# Mutating a nanobody against a putative phage AP2-endonuclease

The target was the putative AP2-endonuclease from Acaryochloris phage A-HIS1.

Target sequence: MNKRPVYYNENKTIAWTFTPKRRKVIVSYVDRDLIENHSISDRVRSRGSYPAFYVKSKAYDLHKAVQKRIGFEGFCDHINRDKGDCRRENLRKSDTSRNCHNQGMQRNNTSGFLGVSWNKRINKWVANIWVKTNGKSKGKHLGTFTDPVKAALAYDEAARKYHGPHSTTNESLGNY

Starting nanobody, numbered sequentially along the chain: EVQLVESGGGLVQAGGSLRLSCVASGIDLDERIAAWYRQPPGNERDWVATIGKRRTFYADSVKGRFTVSRDNAKNTLYLQMNSLEPEDTATYYCWDKNNNIWGQGTLVTVSS

Folding the sequences together gives this model.
């Protein structure tokens, strides 16, 4: 019913609002309509409290709505572990072989790159992207690489093609 | 004409060091993604190291022994190779992401 104010940074790269419990909720500017057009509240889940909104009594997690726009489904990692930070650069697909925790290693098992994971069976990096086709999001395999940077570059090219020129990429995140 | 030219290869004993250079002409290497690859005799080309705008990346087999760097004033990419092993014997190539071009390579032979 009553929507809380939405705020913007000077460069219009992010937007934010607050839940009734005063949690700060941040999205990338391109996703601002999700917090402009909906009342954002806290939804308690087994893994904690997440920003959410309701449409005709159905609940939607904000981070999953953003993930759907960037073309992937499944487990989601908030990179900085702040569940209120739903910027595209803070969301990534979790490795299915792990808990939803970042594990810091010199080698970095999650690669540190959006869309890039390690495949132990072939000892290569794999690039994947989610693409929405006929209303459904499906994973698209972009190739295998010995060089994780080439895998990340392949993801970035696909993201510009399938998600648009303002999409979040490893380049825009400063991962190079 | 865009060109990459590698140099600095040669014969070295195991445990030794070499510094490879890759001089670019016709392009500016500043803040670009560039890499070193190597092709051992009779094998496929294999990734060694990559330098981006702010970060460097290494294959596991060379971490701690090899260092990639760039001198923007000389438009040159370097690979410092320390603690060389016979398995490092290969022709080393540099690669530029933006133009997707390779140099002609420089041969490194590490004898035991």
């Amino acid at each position: 019913m009553n929507k809380r104010p939405v705020y913007y940074n000077e460069n219009k790269t992010i937007a934010w609002t607050f839940t009734p419990k005063r949690r700060k909720v941040i999205v990338s500017y391109v996703d601002r309509d999700l917090i402009e057009n909906h009342s954002i509240s806290d939804r308690v889940r087994s893994r904690g409290s997440y920003p959410a909104f309701y449409v005709k009594s159905k609940a939607y997690d904000l981070h999953k709505a953003v993930q759907k726009r960037i073309g992937f489904e499944g487990f989601c990692d908030h990179i900085n572990r702040d569940k209120g930070d739903c910027r595209r650069e803070n969301l990534r697909k979790s490795d299915t072989s792990r808990n939803c925790h970042n594990q810091g290693m010199q080698r970095n098992n999650t690669s540190g790159f959006l869309g890039v994971s390690w495949n132990k069976r072939i000892n290569k990096w794999v690039a994947n992207i989610w693409v929405k086709t006929n209303g459904k999001s499906k994973g698209k395999h972009l190739g295998t690489f010995t060089d994780p940077v080439k895998a990340a570059l392949a993801y970035d090219e696909a993201a510009r093609k399938y998600h648009g020129p303002h999409s979040t990429t490893n380049e825009s995140l400063g991962n190079y | 004409e865009v060109q990459l030219v590698e140099s600095g290869g040669g014969l070295v004993q195991a445990g030794g060091s070499l510094r490879l250079s890759c001089v670019a002409s016709g392009i500016d290497l500043d803040e670009r993604i560039a890499a070193w690859y190597r092709q051992p005799p009779g094998n496929e080309r294999d990734w060694v190291a990559t330098i981006g705008k702010r970060r460097t990346f290494y294959a596991d087999s060379v971490k701690g022994r090899f260092t990639v760097s760039r001198d923007n004033a000389k438009n040159t990419l370097y690979l410092q190779m320390n603690s060389l092993e016979p398995e490092d014997t290969a022709t080393y190539y540099c690669w530029d992401k933006n133009n997707n071009i390779w140099g002609q390579g420089t041969l490194v032979t590490v004898s035991s």

All structures and binding effects described here were predicted, not measured.

## Variant 1: R55→K

The R55→K variant looked, in prediction, like neither a better nor a worse binder than the starting design. In CDR2, the arginine had hydrogen-bonded to the backbone of target N175. Lysine simply rested against that residue, but kept the packing and backbone hydrogen bond with target Y176, so the lost bond seemed dispensable. The starting sequence remained the working design.

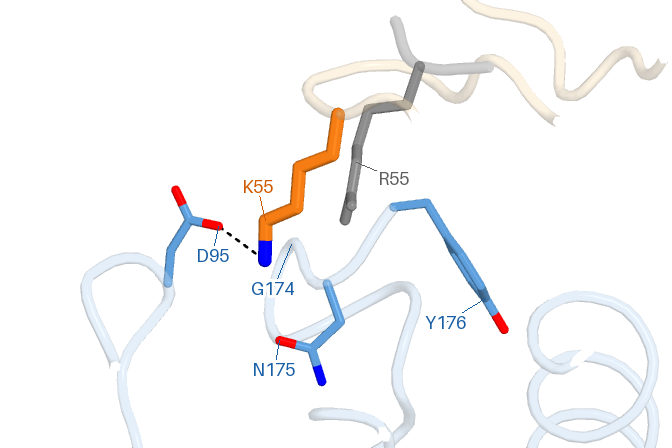
R55→K, with the old side chain gray, the new one orange, and target D95, G174, N175 and Y176 blue. In every panel, a dashed line is a polar contact in that particular model; some don't hold up in repeat predictions, and the text doesn't count them.

## Variant 2: I33→F, R55→N, F57→N, K97→T

The predicted effect of I33→F, R55→N, F57→N and K97→T was much weaker binding, and they were dropped. Binder F57 had covered target F113, V149 and Y176, while I33 in CDR1 lay against target L153 and Y176. A small polar asparagine at 57 may have left that hydrophobic patch uncovered, but the variant could not be placed reliably, and no mutation could be singled out.

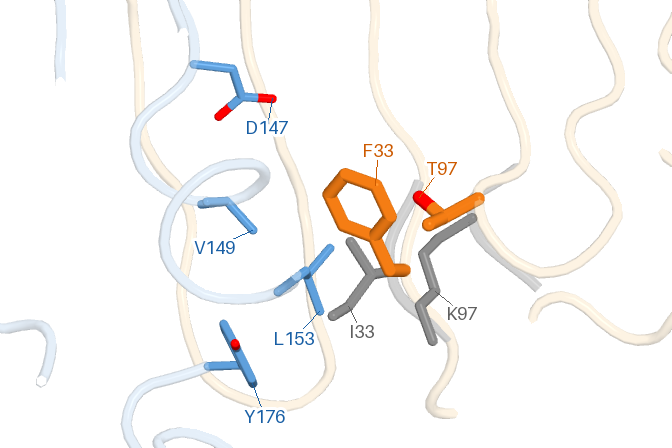
I33→F and K97→T laid onto the earlier pose, beside target D147, V149, L153 and Y176.

## Variant 3: I33→W, T50→K, K53→L, F57→V

The variant with I33→W, T50→K, K53→L and F57→V was expected to leave the nanobody far less able to bind, and was set aside. T50 in CDR2 had hydrogen-bonded to target D147 and touched V149, whereas binder K53 only grazed target Y176. No dependable complex emerged, though crowding at 33 and 50 and loss of the ring at 57 were all possible causes.

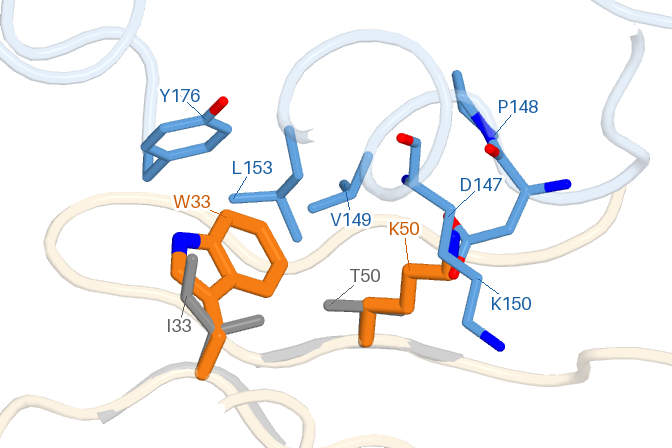
I33→W and T50→K overlaid on the earlier pose, near target D147, V149, L153 and Y176.

## Variant 4: I33→P, R54→K, R55→K, W95→G

The modelled interface after I33→P, R54→K, R55→K and W95→G was plausibly less stable, so the working design stood. Glycine removed the CDR3 indole that had lain against target K150, and proline may have distorted CDR1. These seemed likelier causes than the conservative lysines, one already tolerated alone, but the new geometry was too uncertain to tell.

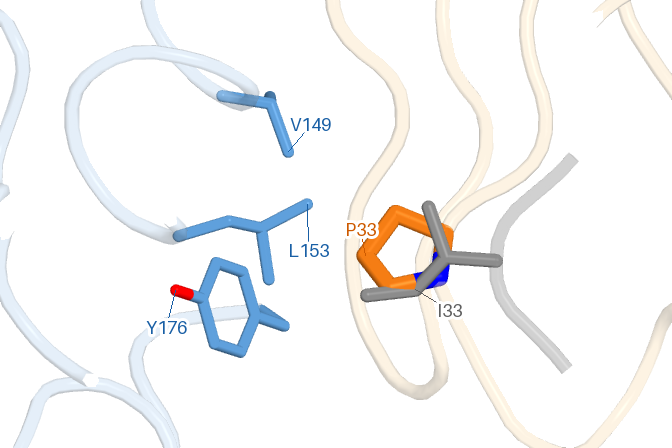
I33→P with target V149, L153 and Y176.

## Variant 5: R54→S

The R54→S variant looked about equal to the working design in predicted binding and was not kept. Both residues held target Y176 through a hydrogen bond between backbones, which probably explained why this CDR2 side chain could lose its length and charge.

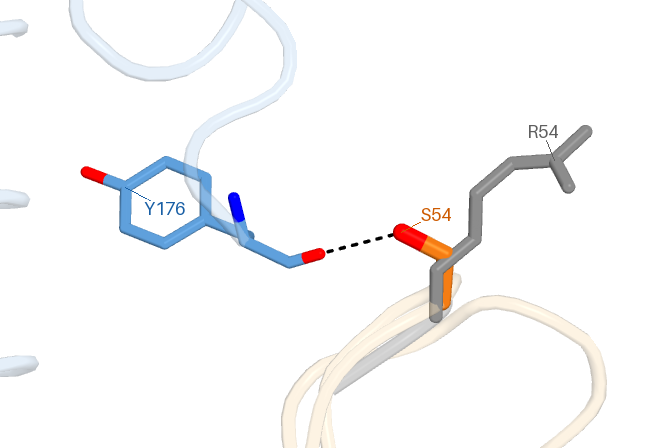
R54→S beside target Y176.

## Variant 6: K97→Y

The computed effect of K97→Y was stronger binding, and it entered the working design. The CDR3 lysine had leaned only on target L153. Tyrosine kept that contact, spread across target D147, V149 and K150, and hydrogen-bonded to D147. A ring with a polar tip apparently suited this spot, where a helix with exposed hydrophobic groups began beside a carboxylate.

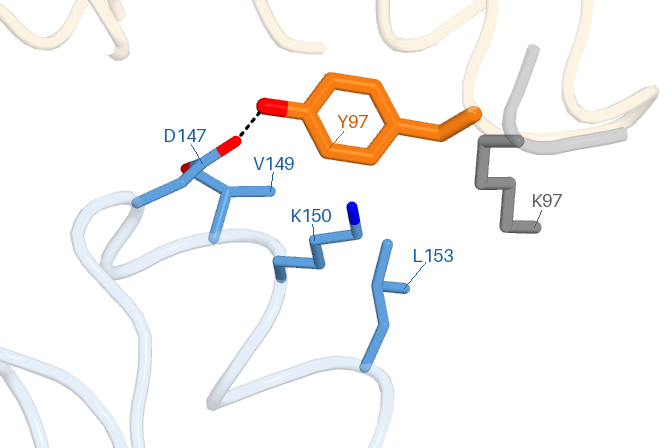
K97→Y with target D147, V149, K150 and L153.

## Variant 7: R55→K

R55→K, now alongside Y97, was predicted to leave the nanobody about as able to bind as before. Lysine touched target N175 but gave up the arginine's hydrogen bonds and its contact with Y176. Possibly in compensation, binder T50 regained a hydrogen bond to target D147, and binder R54 reached target G174. The working design kept R55.

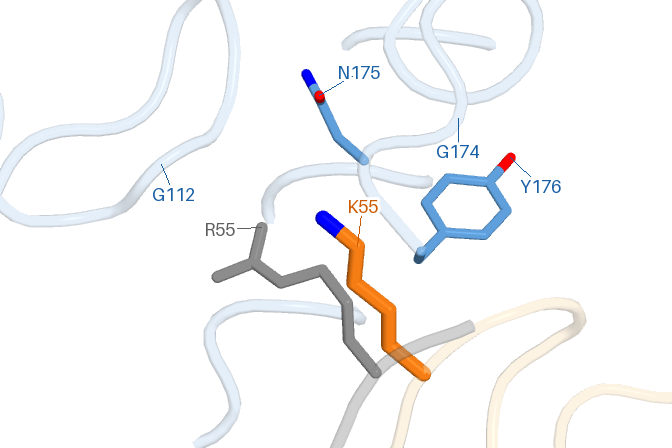
R55→K near target G112, G174, N175 and Y176.

## Variant 8: I33→L

The predicted interface after I33→L was plausibly more stable, and leucine was carried forward. In the working design, isoleucine had reached only target Y176, whereas leucine also met V149 and L153. Moving the branch one carbon outward seemed to fit the same hydrophobic volume more snugly. Elsewhere, binder R54 gained contact with target G174, and binder K53 lost a salt bridge to target E171.

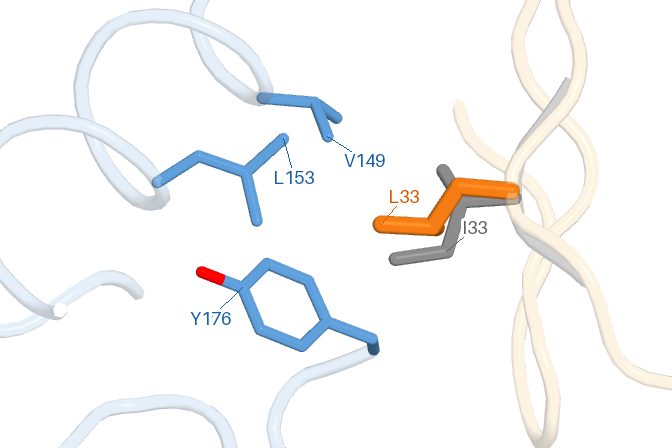
I33→L with target V149, L153 and Y176.

## Variant 9: T50→I

The T50→I variant looked like a far worse binder in prediction and was discarded. Threonine had sat against target V149, and with isoleucine no convincing binding mode remained. T50 had no hydrogen bond to target D147 in this working design, so a broken bond was not the obvious explanation. More likely, a larger, wholly nonpolar group fitted badly beside that carboxylate.

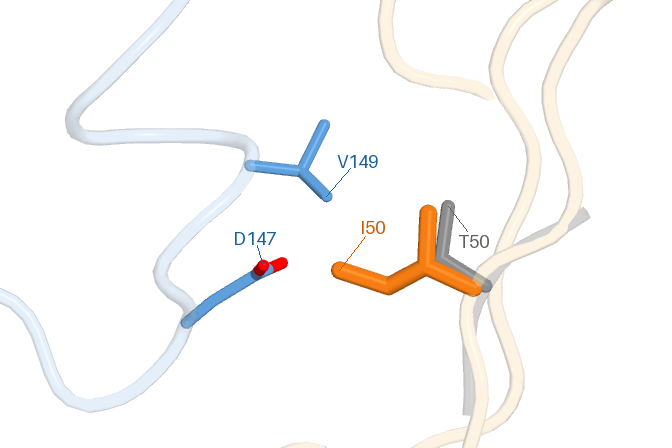
T50→I laid onto the earlier pose, beside target D147 and V149.

## Variant 10: A34→L, K53→R, R55→K, N98→E

The expected effect of A34→L, K53→R, R55→K and N98→E was stronger binding, and all four joined the working design. Where K53 had only brushed target Y176, arginine lay against both Y176 and E171 and formed a salt bridge with the latter. Binder K55 touched target N175 and Y176 without the earlier hydrogen bonds, and positions 34 and 98 made no persistent contact before or after. Binder L33 and R54 lost touch with target V149 and G174, respectively. The broad guanidinium of R53 offered a tempting explanation, but no variant isolated it.

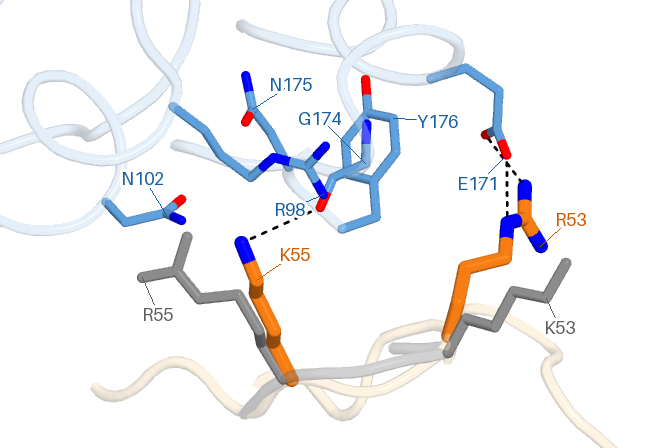
R55→K and K53→R, with the old binder laid onto the new pose, near target E171, G174, N175 and Y176.

## Variant 11: L33→V, T50→F, K55→H, Y97→T

Together, L33→V, T50→F, K55→H and Y97→T were predicted to leave the nanobody much less able to bind, and none was retained. The variant found no well-defined position on the target. Shorter side chains at 33 and 97 may have fallen short of target L153, while phenylalanine added bulk where isoleucine had already fared badly.

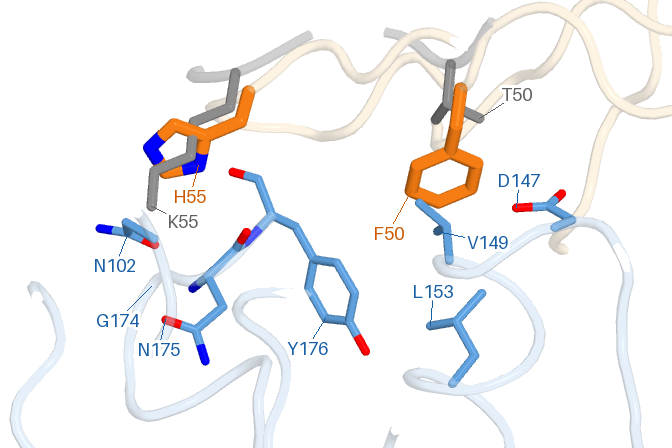
K55→H and T50→F overlaid on the earlier pose, near target D147, V149, N175 and Y176.

## Variant 12: L33→T, T50→H, R53→E, Y97→V

The modelled interface after L33→T, T50→H, R53→E and Y97→V was plausibly far less stable, and the working design stayed unchanged. Glutamate put a like charge where R53 had paired with target E171, and valine could not reproduce the tyrosine's hydrogen bond to target D147. Position 33 also became polar and position 50 larger. Without a trustworthy structure, any of these remained suspect.

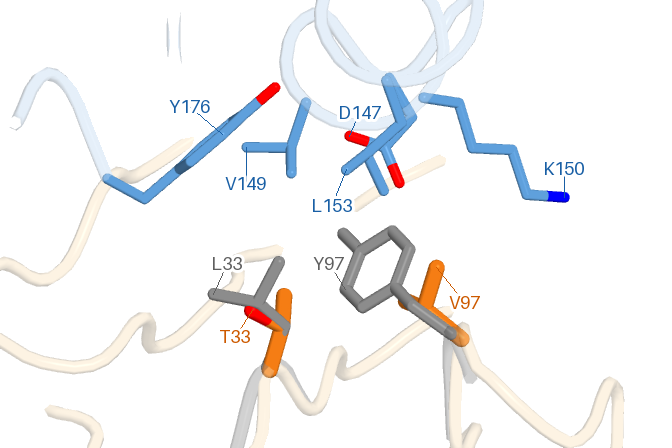
Y97→V and L33→T placed on the earlier pose, with target D147, V149, K150, L153 and Y176.

## Variant 13: D30→S

The D30→S variant looked neither better nor worse in computed binding and was not adopted. Neither side chain engaged the target steadily from this CDR1 position, consistent with the charge mattering little.

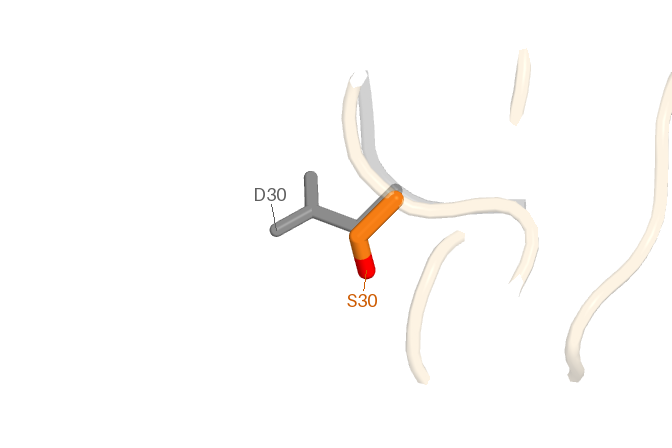
D30→S, with no target residue close enough to draw.

## Variant 14: L33→M, R54→P, F57→M, Y97→W

The predicted effect of L33→M, R54→P, F57→M and Y97→W was far weaker binding, so they were dropped. Proline may have disturbed the backbone that bonded to target Y176, and flexible methionines replaced two side chains that had rested on that same residue. Tryptophan, though aromatic, lacked the tyrosine hydroxyl suited to target D147. These remained inferences, since the new arrangement was unresolved.

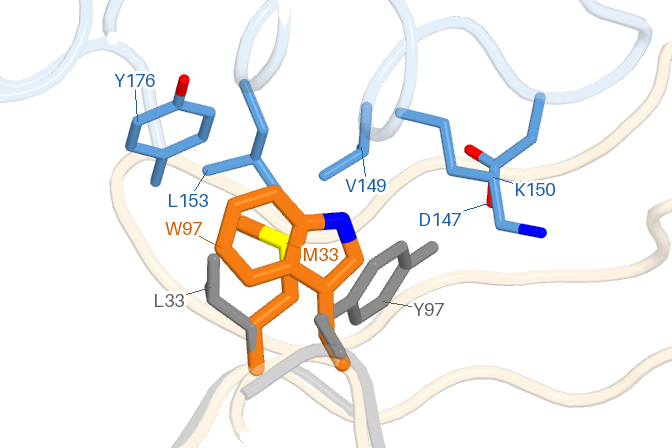
Y97→W and L33→M laid onto the earlier pose, with target D147, V149, K150, L153 and Y176.

## Variant 15: G52→V, R53→H, K55→Q, F57→L

The CDR2 mutations G52→V, R53→H, K55→Q and F57→L were expected to leave the nanobody far less able to bind, and were rejected. No reliable placement showed why. Valine added bulk where glycine had skimmed target Y176, histidine was unlikely to preserve the salt bridge to target E171, and leucine removed the ring facing target F113.

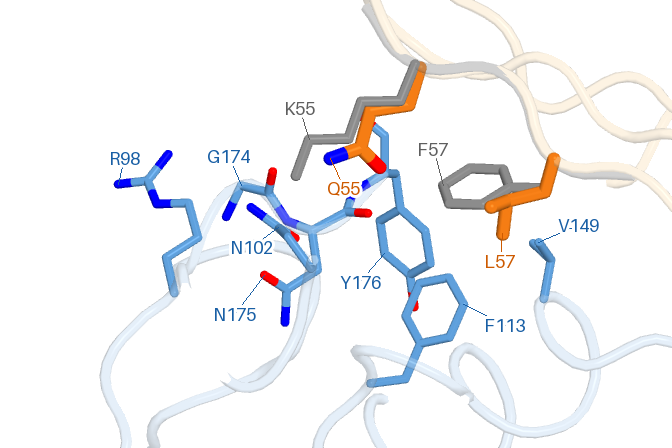
F57→L and K55→Q overlaid on the earlier pose, near target F113, V149, N175 and Y176.

## Variant 16: E31→G

The computed interface after E31→G was plausibly as stable as before, and E31 stayed. Like its CDR1 neighbour at 30, this position made no lasting target contact with either residue.

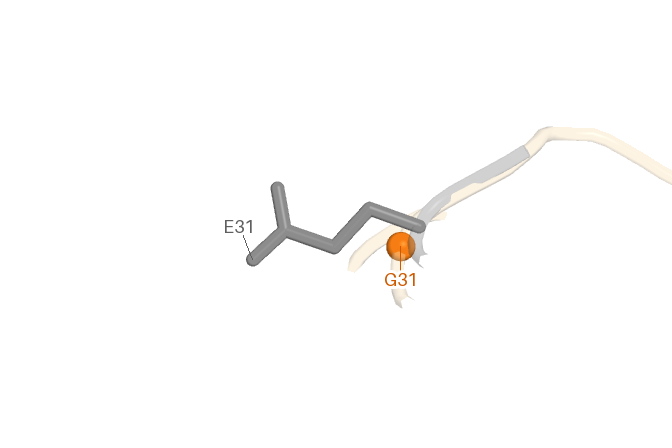
E31→G, with no target residue near enough to show.

## The final design

Variant 10 was the best overall, with a confidently modelled interface and far better predicted binding than the start. It carried I33→L, A34→L, K53→R, R55→K, K97→Y and N98→E.

Final sequence: EVQLVESGGGLVQAGGSLRLSCVASGIDLDERLLAWYRQPPGNERDWVATIGRRKTFYADSVKGRFTVSRDNAKNTLYLQMNSLEPEDTATYYCWDYENNIWGQGTLVTVSS

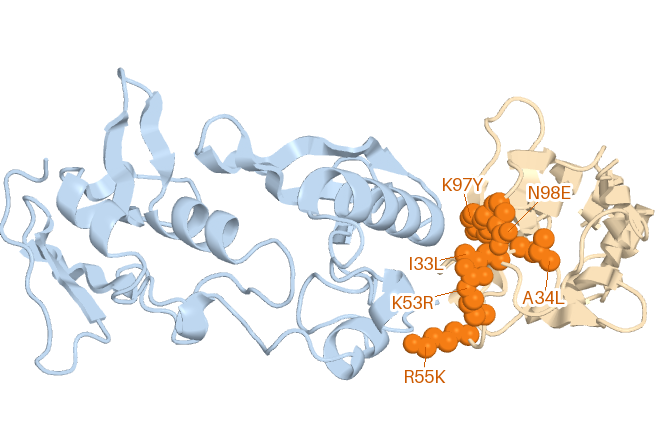
The whole final complex, with the target pale blue, the binder pale orange and side chains that differ from the start as orange spheres.

## What the predictions favored

The predictions favored a binder that covered target V149, L153 and Y176 with hydrophobic groups and offered polar partners to D147 and E171. The clearest preferences, each shown by a single mutation, were for tyrosine at binder position 97 and leucine at 33. Arginine at 53 paired with target E171, although its benefit was seen only in combination.

Other binder aromatics completed the interface. F57 covered target F113, V149 and Y176, and W95 met target K150. From the framework, Y37 hydrogen-bonded to target D147, and W47 lay along target T146 to P148. Neither framework residue was varied, and F57 and W95 were replaced only alongside other mutations, always unfavorably.

There was latitude at binder positions 30 and 31, at 54 for serine, and at 55 for either arginine or lysine. Position 50 was best left as a small, polar threonine, since isoleucine alone was predicted to be very costly. Less decisively, the combined variants argued against proline at 33 or 54, a negative charge at 53, and replacing the aromatic residues at 57, 95 and 97.